Researcher: The target is an ArsR/SmtB family transcription factor from Roseibium: MIENDIFRALADPTRRSIFEKLANGGKNASELRQGMEISQPAMSQHLAILRKAQLVREERQGRFVNYSVDPKGVTHIAQWFAKYRAFWPARVEALKDLLKEMDQ

The starting antibody Fv, with heavy (H:) and light (L:) chains each numbered sequentially, is: VH: QVQLVQSGAEVKKPGASVKVSCETSGYHVLLFGISWVRQAPGHGLEWMGWILFVAGITNYAQKLQGRVTMTTDTSTSTAYMELRSLRSDDTAVYYCARSFIFDPTLKYWGQGTLVTVSS VL: DIQMTQSPSSVSASVGDRVTITCRASQGISDELAWFQHKPGKAPKLLIYAASTLYSGVPSRFSGSGSGTDFTLTISSLQPEDFATYYCQQLYSAPYTFGQGTRLEIK

Co-folded model of the target and the binder:
């Protein structure tokens, strides 16, 4: 289930931070690491997980790879919120907690 | 870069309503929410509520329940806060702030909108 | 609702001083606390989130610590531009309440 892949990818707080940064505009891996205390190999691992979950996509620009949010992932997230809209006003806190519990 | 631009200052009489707009720049607005925070003269910051662009999901501070309505227009990337039945103690600077749907941390703020309620 | 109590309400200090501001939550909030700087006529500015994570672009003289109910913002060497009011905010459970503020005045 693609929704399950998305939530597992976003269970990690580092990956949520990376995804948020890309939601503000496309970046290469060096730009993403600014202000984060993670190694280049760790960043590459996180981006691979996010890409597999269809949350980010990559595009080569010369010798650099540019990352951006994948519209497919946004669509799935939006569809999930719409499906459960009646429960969300009281349950956004529960979603945050669920993502923390899935961090493994 | 992310910017939040709010509508201009307003002067209202008691009993009227005010609607403040907050336009956010950037991509993928469905991944974000807008919180509204106000500061009355001589007072601290007061959280009023938030709205998510996705599905228009809201959460209001209990003290404002029944008087506040928050809405969004995804096509213009704009959030709105309407406060009804205005009282003199609603005089404040009203801020919008943007957060990620999975992290309520308020990283980006609008410039503020002064709403003055006086007879 | 979770109440946030800041201490002190105001502090007067000189450039170069070390300043400490505390924030206490009425119940456990894990590390879900942010610190803001607010200057007259400007929007609030995020300094610290997750209790201790320095926000991008914030000078390293600012640091945060704590978890559970007791939290501290420290400015290691006060600068003239640090004159402001400081607020904590809990992000554990809506309503996401602020502390009452701490006014920092430069002597």
């Amino acid at each position: 289930m693609i929704e399950n892949d998305i939530f597992r990818a976003l269970a990690d707080p580092t990956r949520r931070s990376i995804f948020e940064k890309l939601a503000n505009g496309g970046k290469n891996a060096s730009e993403l690491r600014q202000g984060m205390e993670i190694s280049q190999p760790a960043m590459s691992q996180h981006l691979a997980i996010l890409r597999k979950a269809q949350l980010v996509r990559e595009e080569r620009q010369g010798r650099f790879v540019n990352y951006s949010v994948d519209p497919k992932g946004v669509t799935h997230i939006a569809q999930w919120f719409a499906k459960y809209r009646a429960f969300w006003p009281a349950r956004v806190e529960a979603l945050k907690d669920l993502l923390k519990e899935m961090d493994q | 870069q992310v910017q939040l631009v709010q509508s201009g200052a307003e002067v209202k009489k008691p009993g009227a309503s005010v609607k403040v707009s907050c336009e956010t720049s950037g991509y993928h607005v469905l991944l974000f929410g807008i919180s509204w925070v106000r500061q009355a003269p001589g007072h601290g910051l007061e959280w009023m509520g938030w709205i998510l662009f996705v599905a228009g999901i809201t959460n209001y501070a209990q003290k404002l329940q029944g008087r506040v309505t928050m809405t969004t227009d995804t096509s213009t990337s704009t959030a709105y806060m309407e406060l009804r039945s205005l009282r003199s103690d609603d005089t404040a600077v009203y801020y919008c702030a943007r957060s990620f749907i999975f992290d309520p941390t308020l990283k980006y703020w609008g410039q503020g909108t002064l709403v003055t309620v006086s007879s | 609702d979770i109440q946030m109590t800041q201490s002190p309400s105001s502090v007067s200090a000189s450039v170069g001083d070390r300043v400490t501001i505390t924030c206490r939550a009425s119940q456990g909030i894990s590390d879900e606390l942010a610190w803001f700087q607010h200057k007259p006529g400007k929007a609030p500015k995020l300094l610290i989130y997750a209790a201790s994570t320095l926000y991008s672009g914030v000078p390293s003289r600012f640091s945060g610590s704590g978890s559970g109910t007791d939290f501290t913002l420290t400015i290691s060497s006060l600068q003239p531009e640090d004159f402001a009011t400081y607020y904590c905010q809990q992000l554990y459970s809506a309503p996401y309440t602020f502390g009452q503020g701490t006014r920092l005045e430069i002597k």

Modeller: No binder here has been made or tested; all structures and binding effects are predictions.

Researcher: Would H:R98T be a step backward for this binder?

Modeller: Yes, predicted binding worsens sharply. H:Arg98 in CDR-H3 hydrogen-bonds to target Asn24, and the mutant has no reliable pose. Threonine is probably too short to keep that bond.

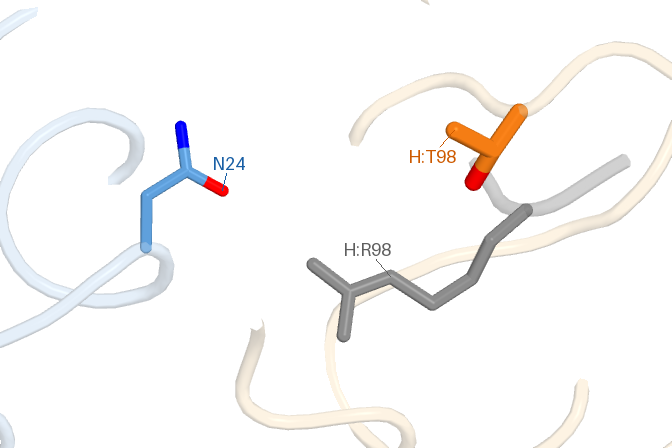
H:R98T beside target Asn24, with the old side chain gray, the new orange and target residues blue. The close-ups each come from a single predicted structure, whose polar contacts are dashed; the text counts only contacts that most of the models share.

Researcher: Does H:F100I bring stronger binding than our template, the starting design?

Modeller: No, computed binding weakens greatly. H:Phe100 in CDR-H3 rests against target Phe19 and Glu20. With isoleucine no convincing complex forms, suggesting that the flat ring matters.

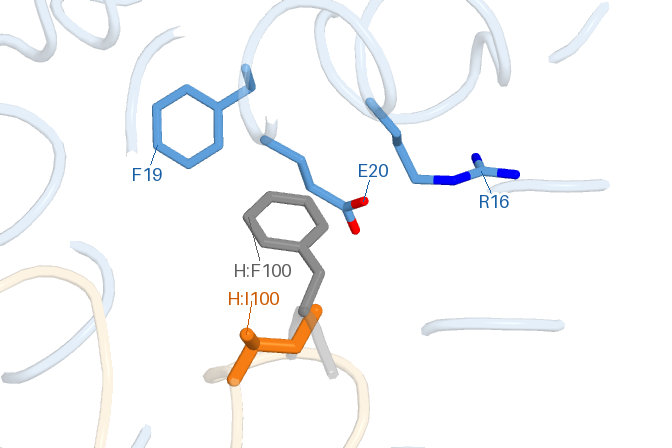
H:F100I with target Arg16, Phe19 and Glu20.

Researcher: Is H:R98L tolerated without loss of affinity?

Modeller: No, much predicted affinity is lost, along with any dependable pose. Leucine is bulkier than threonine, but its side chain cannot hydrogen-bond to target Asn24. The position seems to need both reach and polarity.

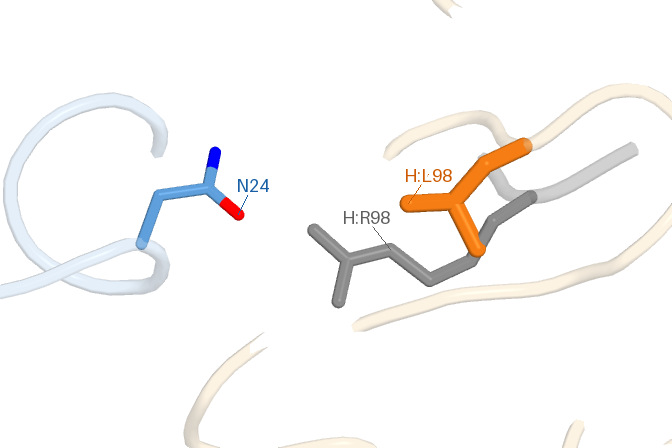
H:R98L next to target Asn24.

Researcher: Does H:L52K favour binding or disfavour it?

Modeller: It favours predicted binding and becomes the template. H:Leu52 in CDR-H2 only grazes target Phe81 and Val92, whereas lysine lies against Phe81 and Trp88, its long, positively charged side chain plausibly suiting their rings. H:Leu31 also gains target Val69, while H:Trp50 and H:Ala55 stop packing against target Val92 and Arg85, respectively.

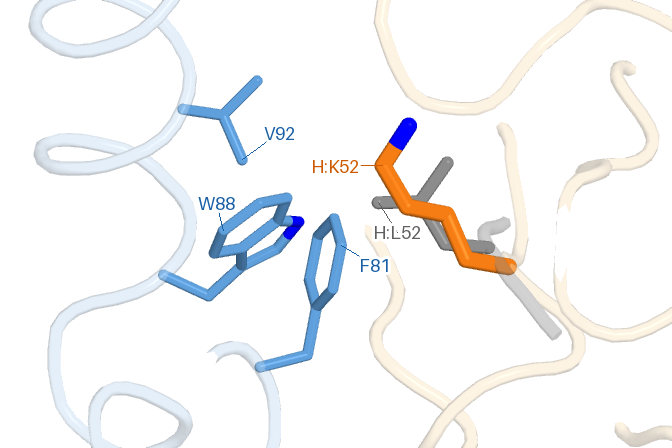
H:L52K among target Phe81, Trp88 and Val92.

Researcher: Would swapping the template for the H:K52I mutant improve our hit?

Modeller: No, a large setback is predicted. Isoleucine keeps target Phe81 but loses Trp88, and L:Glu32 loses its salt bridge to target Lys96. Neither leucine nor isoleucine engages Trp88, which may explain lysine's advantage.

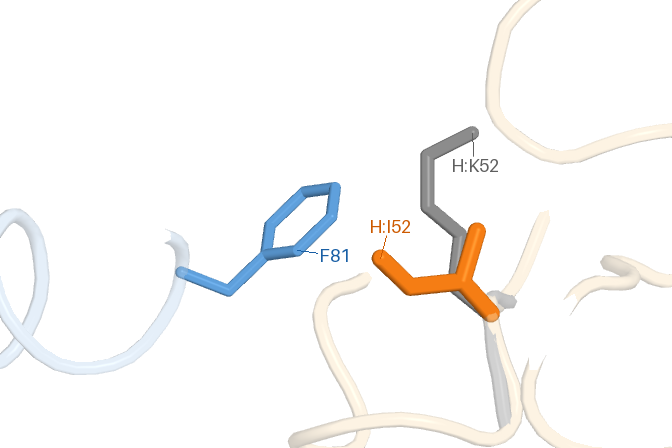
H:K52I near target Phe81, with the old binder laid onto the new pose.

Researcher: What is the expected binding outcome of H:V54S?

Modeller: Probably diminished binding. H:Val54 in CDR-H2 contacts target Ala78 and Phe81, while serine keeps only Phe81. A hydroxyl likely suits this nonpolar patch poorly. H:Tyr27 also loses target Gly25.

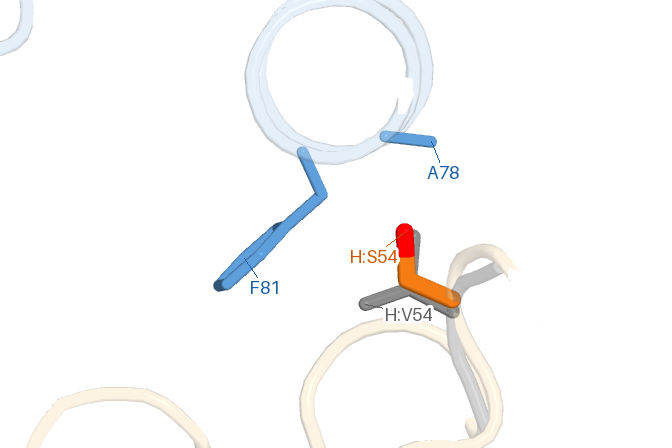
H:V54S with target Ala78 and Phe81.

Researcher: Would H:F102I be a step backward?

Modeller: Yes, modelled binding is far worse. H:Phe102 in CDR-H3 nestles among target Leu10, Ile77, Phe81, Leu95 and Leu99, and the mutant cannot be placed with confidence. Isoleucine, though hydrophobic, presumably fills this pocket poorly.

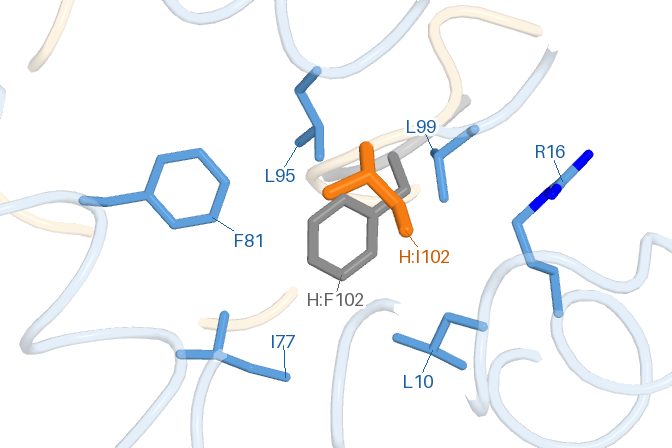
H:F102I amid target Leu10, Ile77, Phe81, Leu95 and Leu99.

Researcher: Does L:L91R bind more strongly than the template?

Modeller: No, predicted binding about matches it, so leucine stays. L:Leu91 in CDR-L3 makes a backbone hydrogen bond to target Lys96. Arginine loses this and brings a like charge near that lysine, so the contacts don't explain the even result.

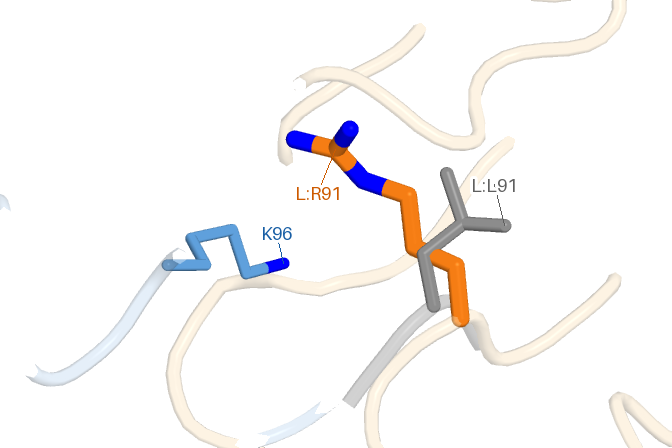
L:L91R beside target Lys96.

Researcher: Is H:W50M/H:V54A/H:I101M tolerated without loss of affinity?

Modeller: Yes, predicted affinity even improves, making this the template. In CDR-H2, H:Met50 only brushes target Trp88, which tryptophan packed against, and H:Ala54 keeps valine's contacts with target Ala78 and Phe81. In CDR-H3, H:Met101 trades isoleucine's contact with target Phe81 for Leu10, Phe19 and Ile77.

Neighbouring contacts shift too: H:Leu30 gains target Ala78, H:Ala55 gains target Ala82, and H:Phe102 gives up target Leu10. Flexible H:Met101 may fit the hydrophobic surface better, but no single mutation can take the credit.

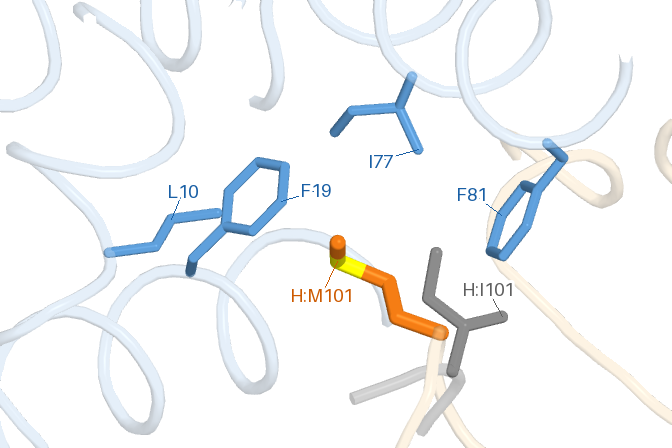
H:I101M with target Leu10, Phe19, Ile77 and Phe81.

Researcher: Does L:S93G favour binding or disfavour it?

Modeller: Neither, the prediction suggests, and the template stands. L:Ser93 in CDR-L3 only skims target Glu93 and glycine makes no steady contact, so there is apparently little to lose.

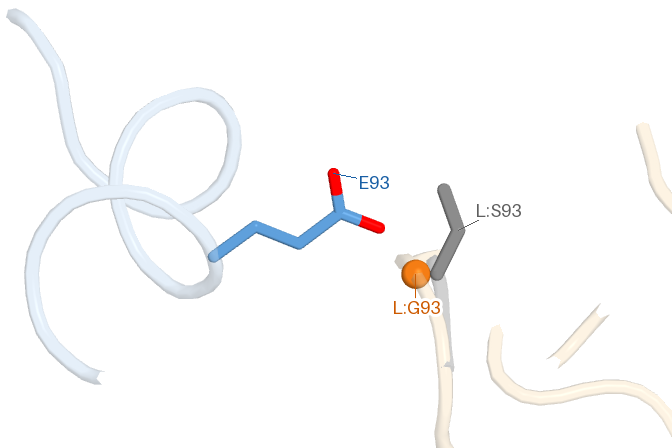
L:S93G near target Glu93.

Researcher: Would switching to L:L91F improve our hit?

Modeller: No, it is a predicted setback. In this template L:Leu91 has only a glancing contact with target Lys96, as does phenylalanine, which leaves the loss unexplained.

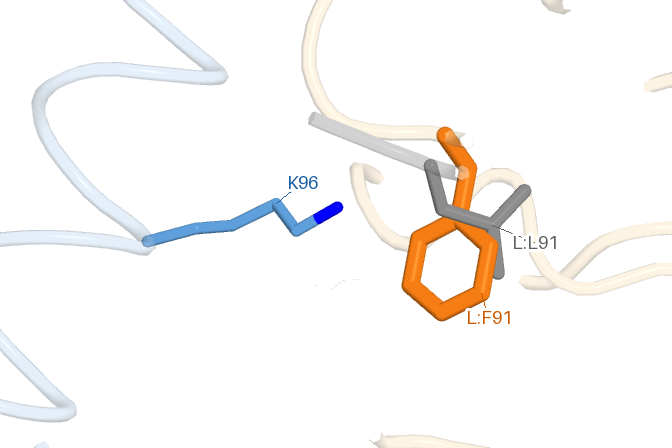
L:L91F alongside target Lys96.

Researcher: What should we expect from H:L31Y/L:Y92W/L:S93T?

Modeller: Greatly diminished binding is expected, with no trustworthy pose. H:Leu31 in CDR-H1 sits against target Phe19, Val74 and Ile77, while L:Tyr92 and L:Ser93 hardly reach target Glu93. Tyrosine might crowd the leucine's site, though the three effects cannot be separated.

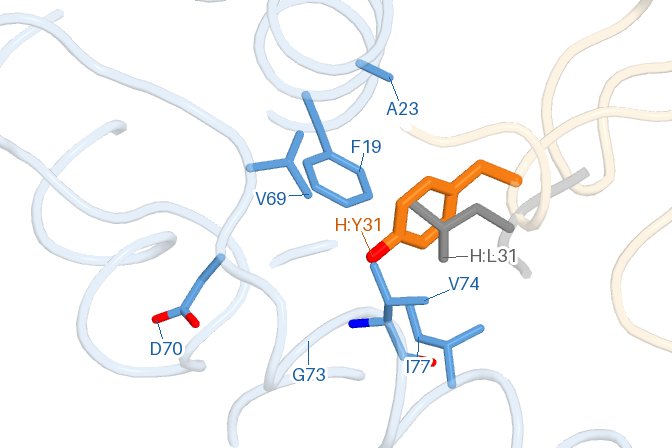
H:L31Y among target residues including Phe19, Val74 and Ile77.

Researcher: Would H:K52R/H:F100W/H:F102R be a step backward?

Modeller: Yes, predicted binding worsens drastically, and the pose becomes uncertain. In the template, H:Lys52 meets target Trp88; H:Phe100 meets target Phe19, Glu20 and Ala23; and H:Phe102 meets target Arg16, Leu95, Lys96 and Leu99. Placing H:Arg102 among leucines and positive charges looks costly, but the other mutations may contribute.

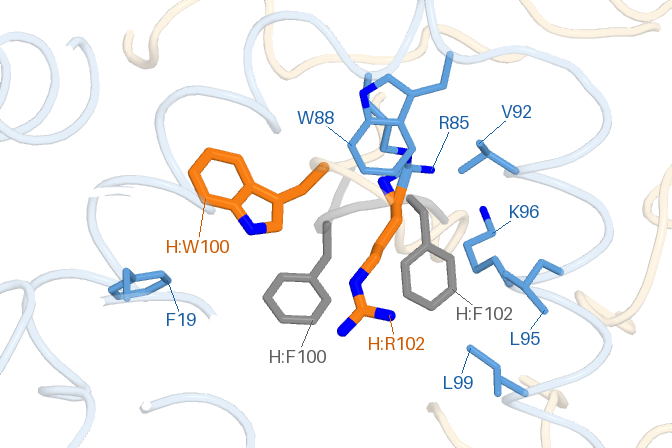
H:F100W/H:F102R with target residues including Phe19, Leu95, Lys96 and Leu99.

Researcher: Does L:Y92F bring about stronger binding?

Modeller: No, computed binding is about level, so the template is kept. Either ring in CDR-L3 only grazes target Glu93, suggesting the hydroxyl is dispensable. H:Phe102 gains target Trp80 without evident benefit.

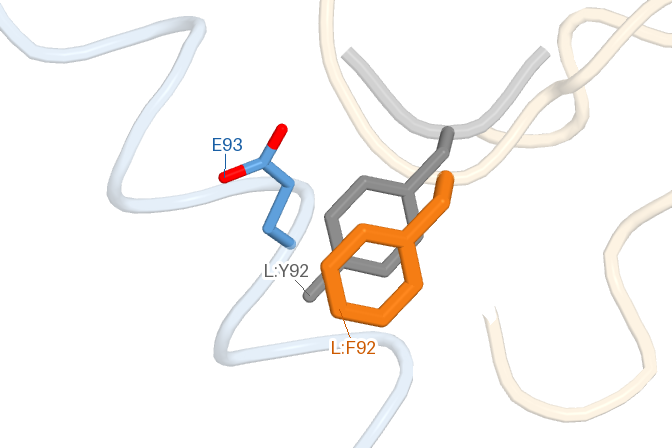
L:Y92F beside target Glu93.

Researcher: Is H:I57W tolerated without loss of affinity?

Modeller: No, predicted affinity falls. H:Ile57 in CDR-H2 lies against target Phe81, Arg85 and Trp88. Tryptophan keeps the latter two but loses Phe81, perhaps being too bulky to tuck in.

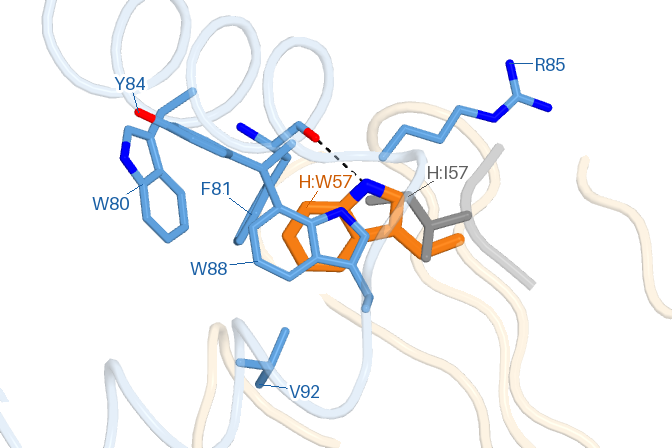
H:I57W with target residues including Phe81, Arg85 and Trp88.

Researcher: Does H:M50V/H:R98T/H:K107T favour binding or disfavour it?

Modeller: It strongly disfavours predicted binding, leaving no credible pose. H:Met50 has little contact with target Trp88, but in CDR-H3, H:Arg98 hydrogen-bonds to target Asn24 and H:Lys107 forms a salt bridge with target Glu20. H:R98T alone is very damaging in the starting design and may suffice here; removing the lysine's charge could add to it.

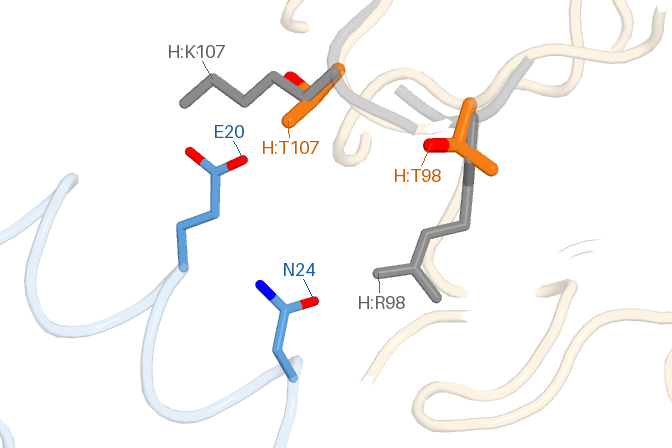
H:R98T/H:K107T near target Glu20 and Asn24, with the mutant laid onto the earlier design's pose.

Researcher: Would swapping the template for L:Y92R improve our hit?

Modeller: Yes, an improvement is predicted, and it becomes the template. Where tyrosine only skims target Glu93, arginine forms a salt bridge with target Asp97 and a backbone hydrogen bond with target Lys96. Since phenylalanine makes little difference here, charge pairing is a likely reason. H:Phe102 also gains target Phe7 and Val92, and L:Ser30 gains a hydrogen bond to target Lys100.

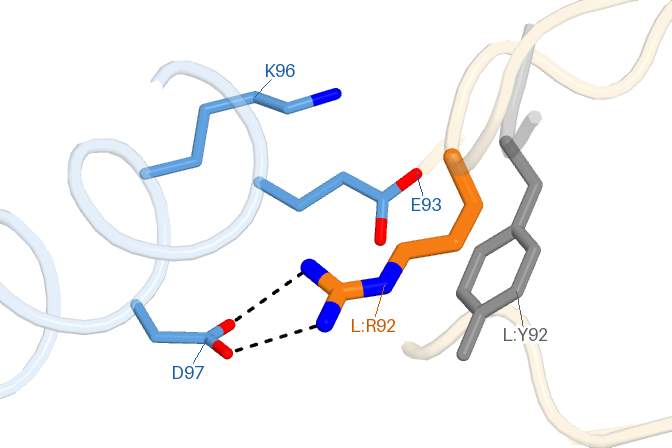
L:Y92R with target Glu93, Lys96 and Asp97.

Researcher: Which design is best overall?

Modeller: The one carrying H:W50M/H:L52K/H:V54A/H:I101M/L:Y92R, with a confidently modelled interface and far better predicted binding than the start: VH: QVQLVQSGAEVKKPGASVKVSCETSGYHVLLFGISWVRQAPGHGLEWMGMIKFAAGITNYAQKLQGRVTMTTDTSTSTAYMELRSLRSDDTAVYYCARSFMFDPTLKYWGQGTLVTVSS VL: DIQMTQSPSSVSASVGDRVTITCRASQGISDELAWFQHKPGKAPKLLIYAASTLYSGVPSRFSGSGSGTDFTLTISSLQPEDFATYYCQQLRSAPYTFGQGTRLEIK

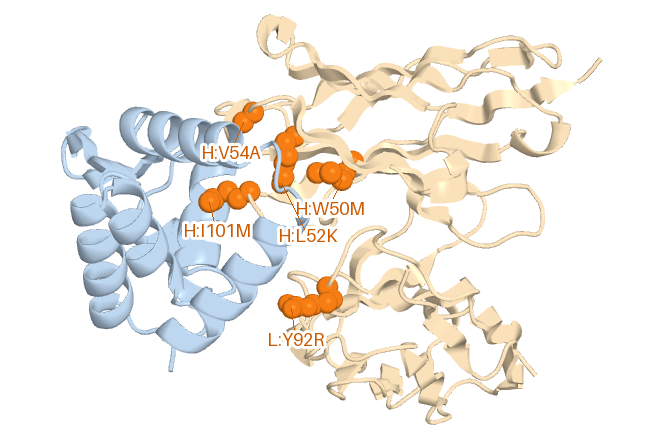
The final complex, with the target pale blue, the binder pale orange and side chains that differ from the start as orange spheres.

Researcher: What does this target want from a binder?

Modeller: The predictions favour a hydrophobic centre: phenylalanine at H:100 against target Phe19 and at H:102 against target Leu95 and Leu99, with H:Leu31 and H:Met101 covering target Phe19 and Ile77. In CDR-H2 they favour lysine at H:52 against target Trp88, and a small nonpolar residue at H:54 and isoleucine at H:57 against target Phe81. The support for H:Met50, H:Ala54 and H:Met101 applies only to the three together.

Around that centre, they favour matched polar partners: H:Arg98 with target Asn24, H:Lys107 with target Glu20, L:Glu32 with target Lys96 and Lys100, and L:Arg92 with target Asp97. They argue against shortening H:Arg98, putting isoleucine at H:52, H:100 or H:102, placing serine at H:54, or adding aromatic bulk at H:57 or L:91.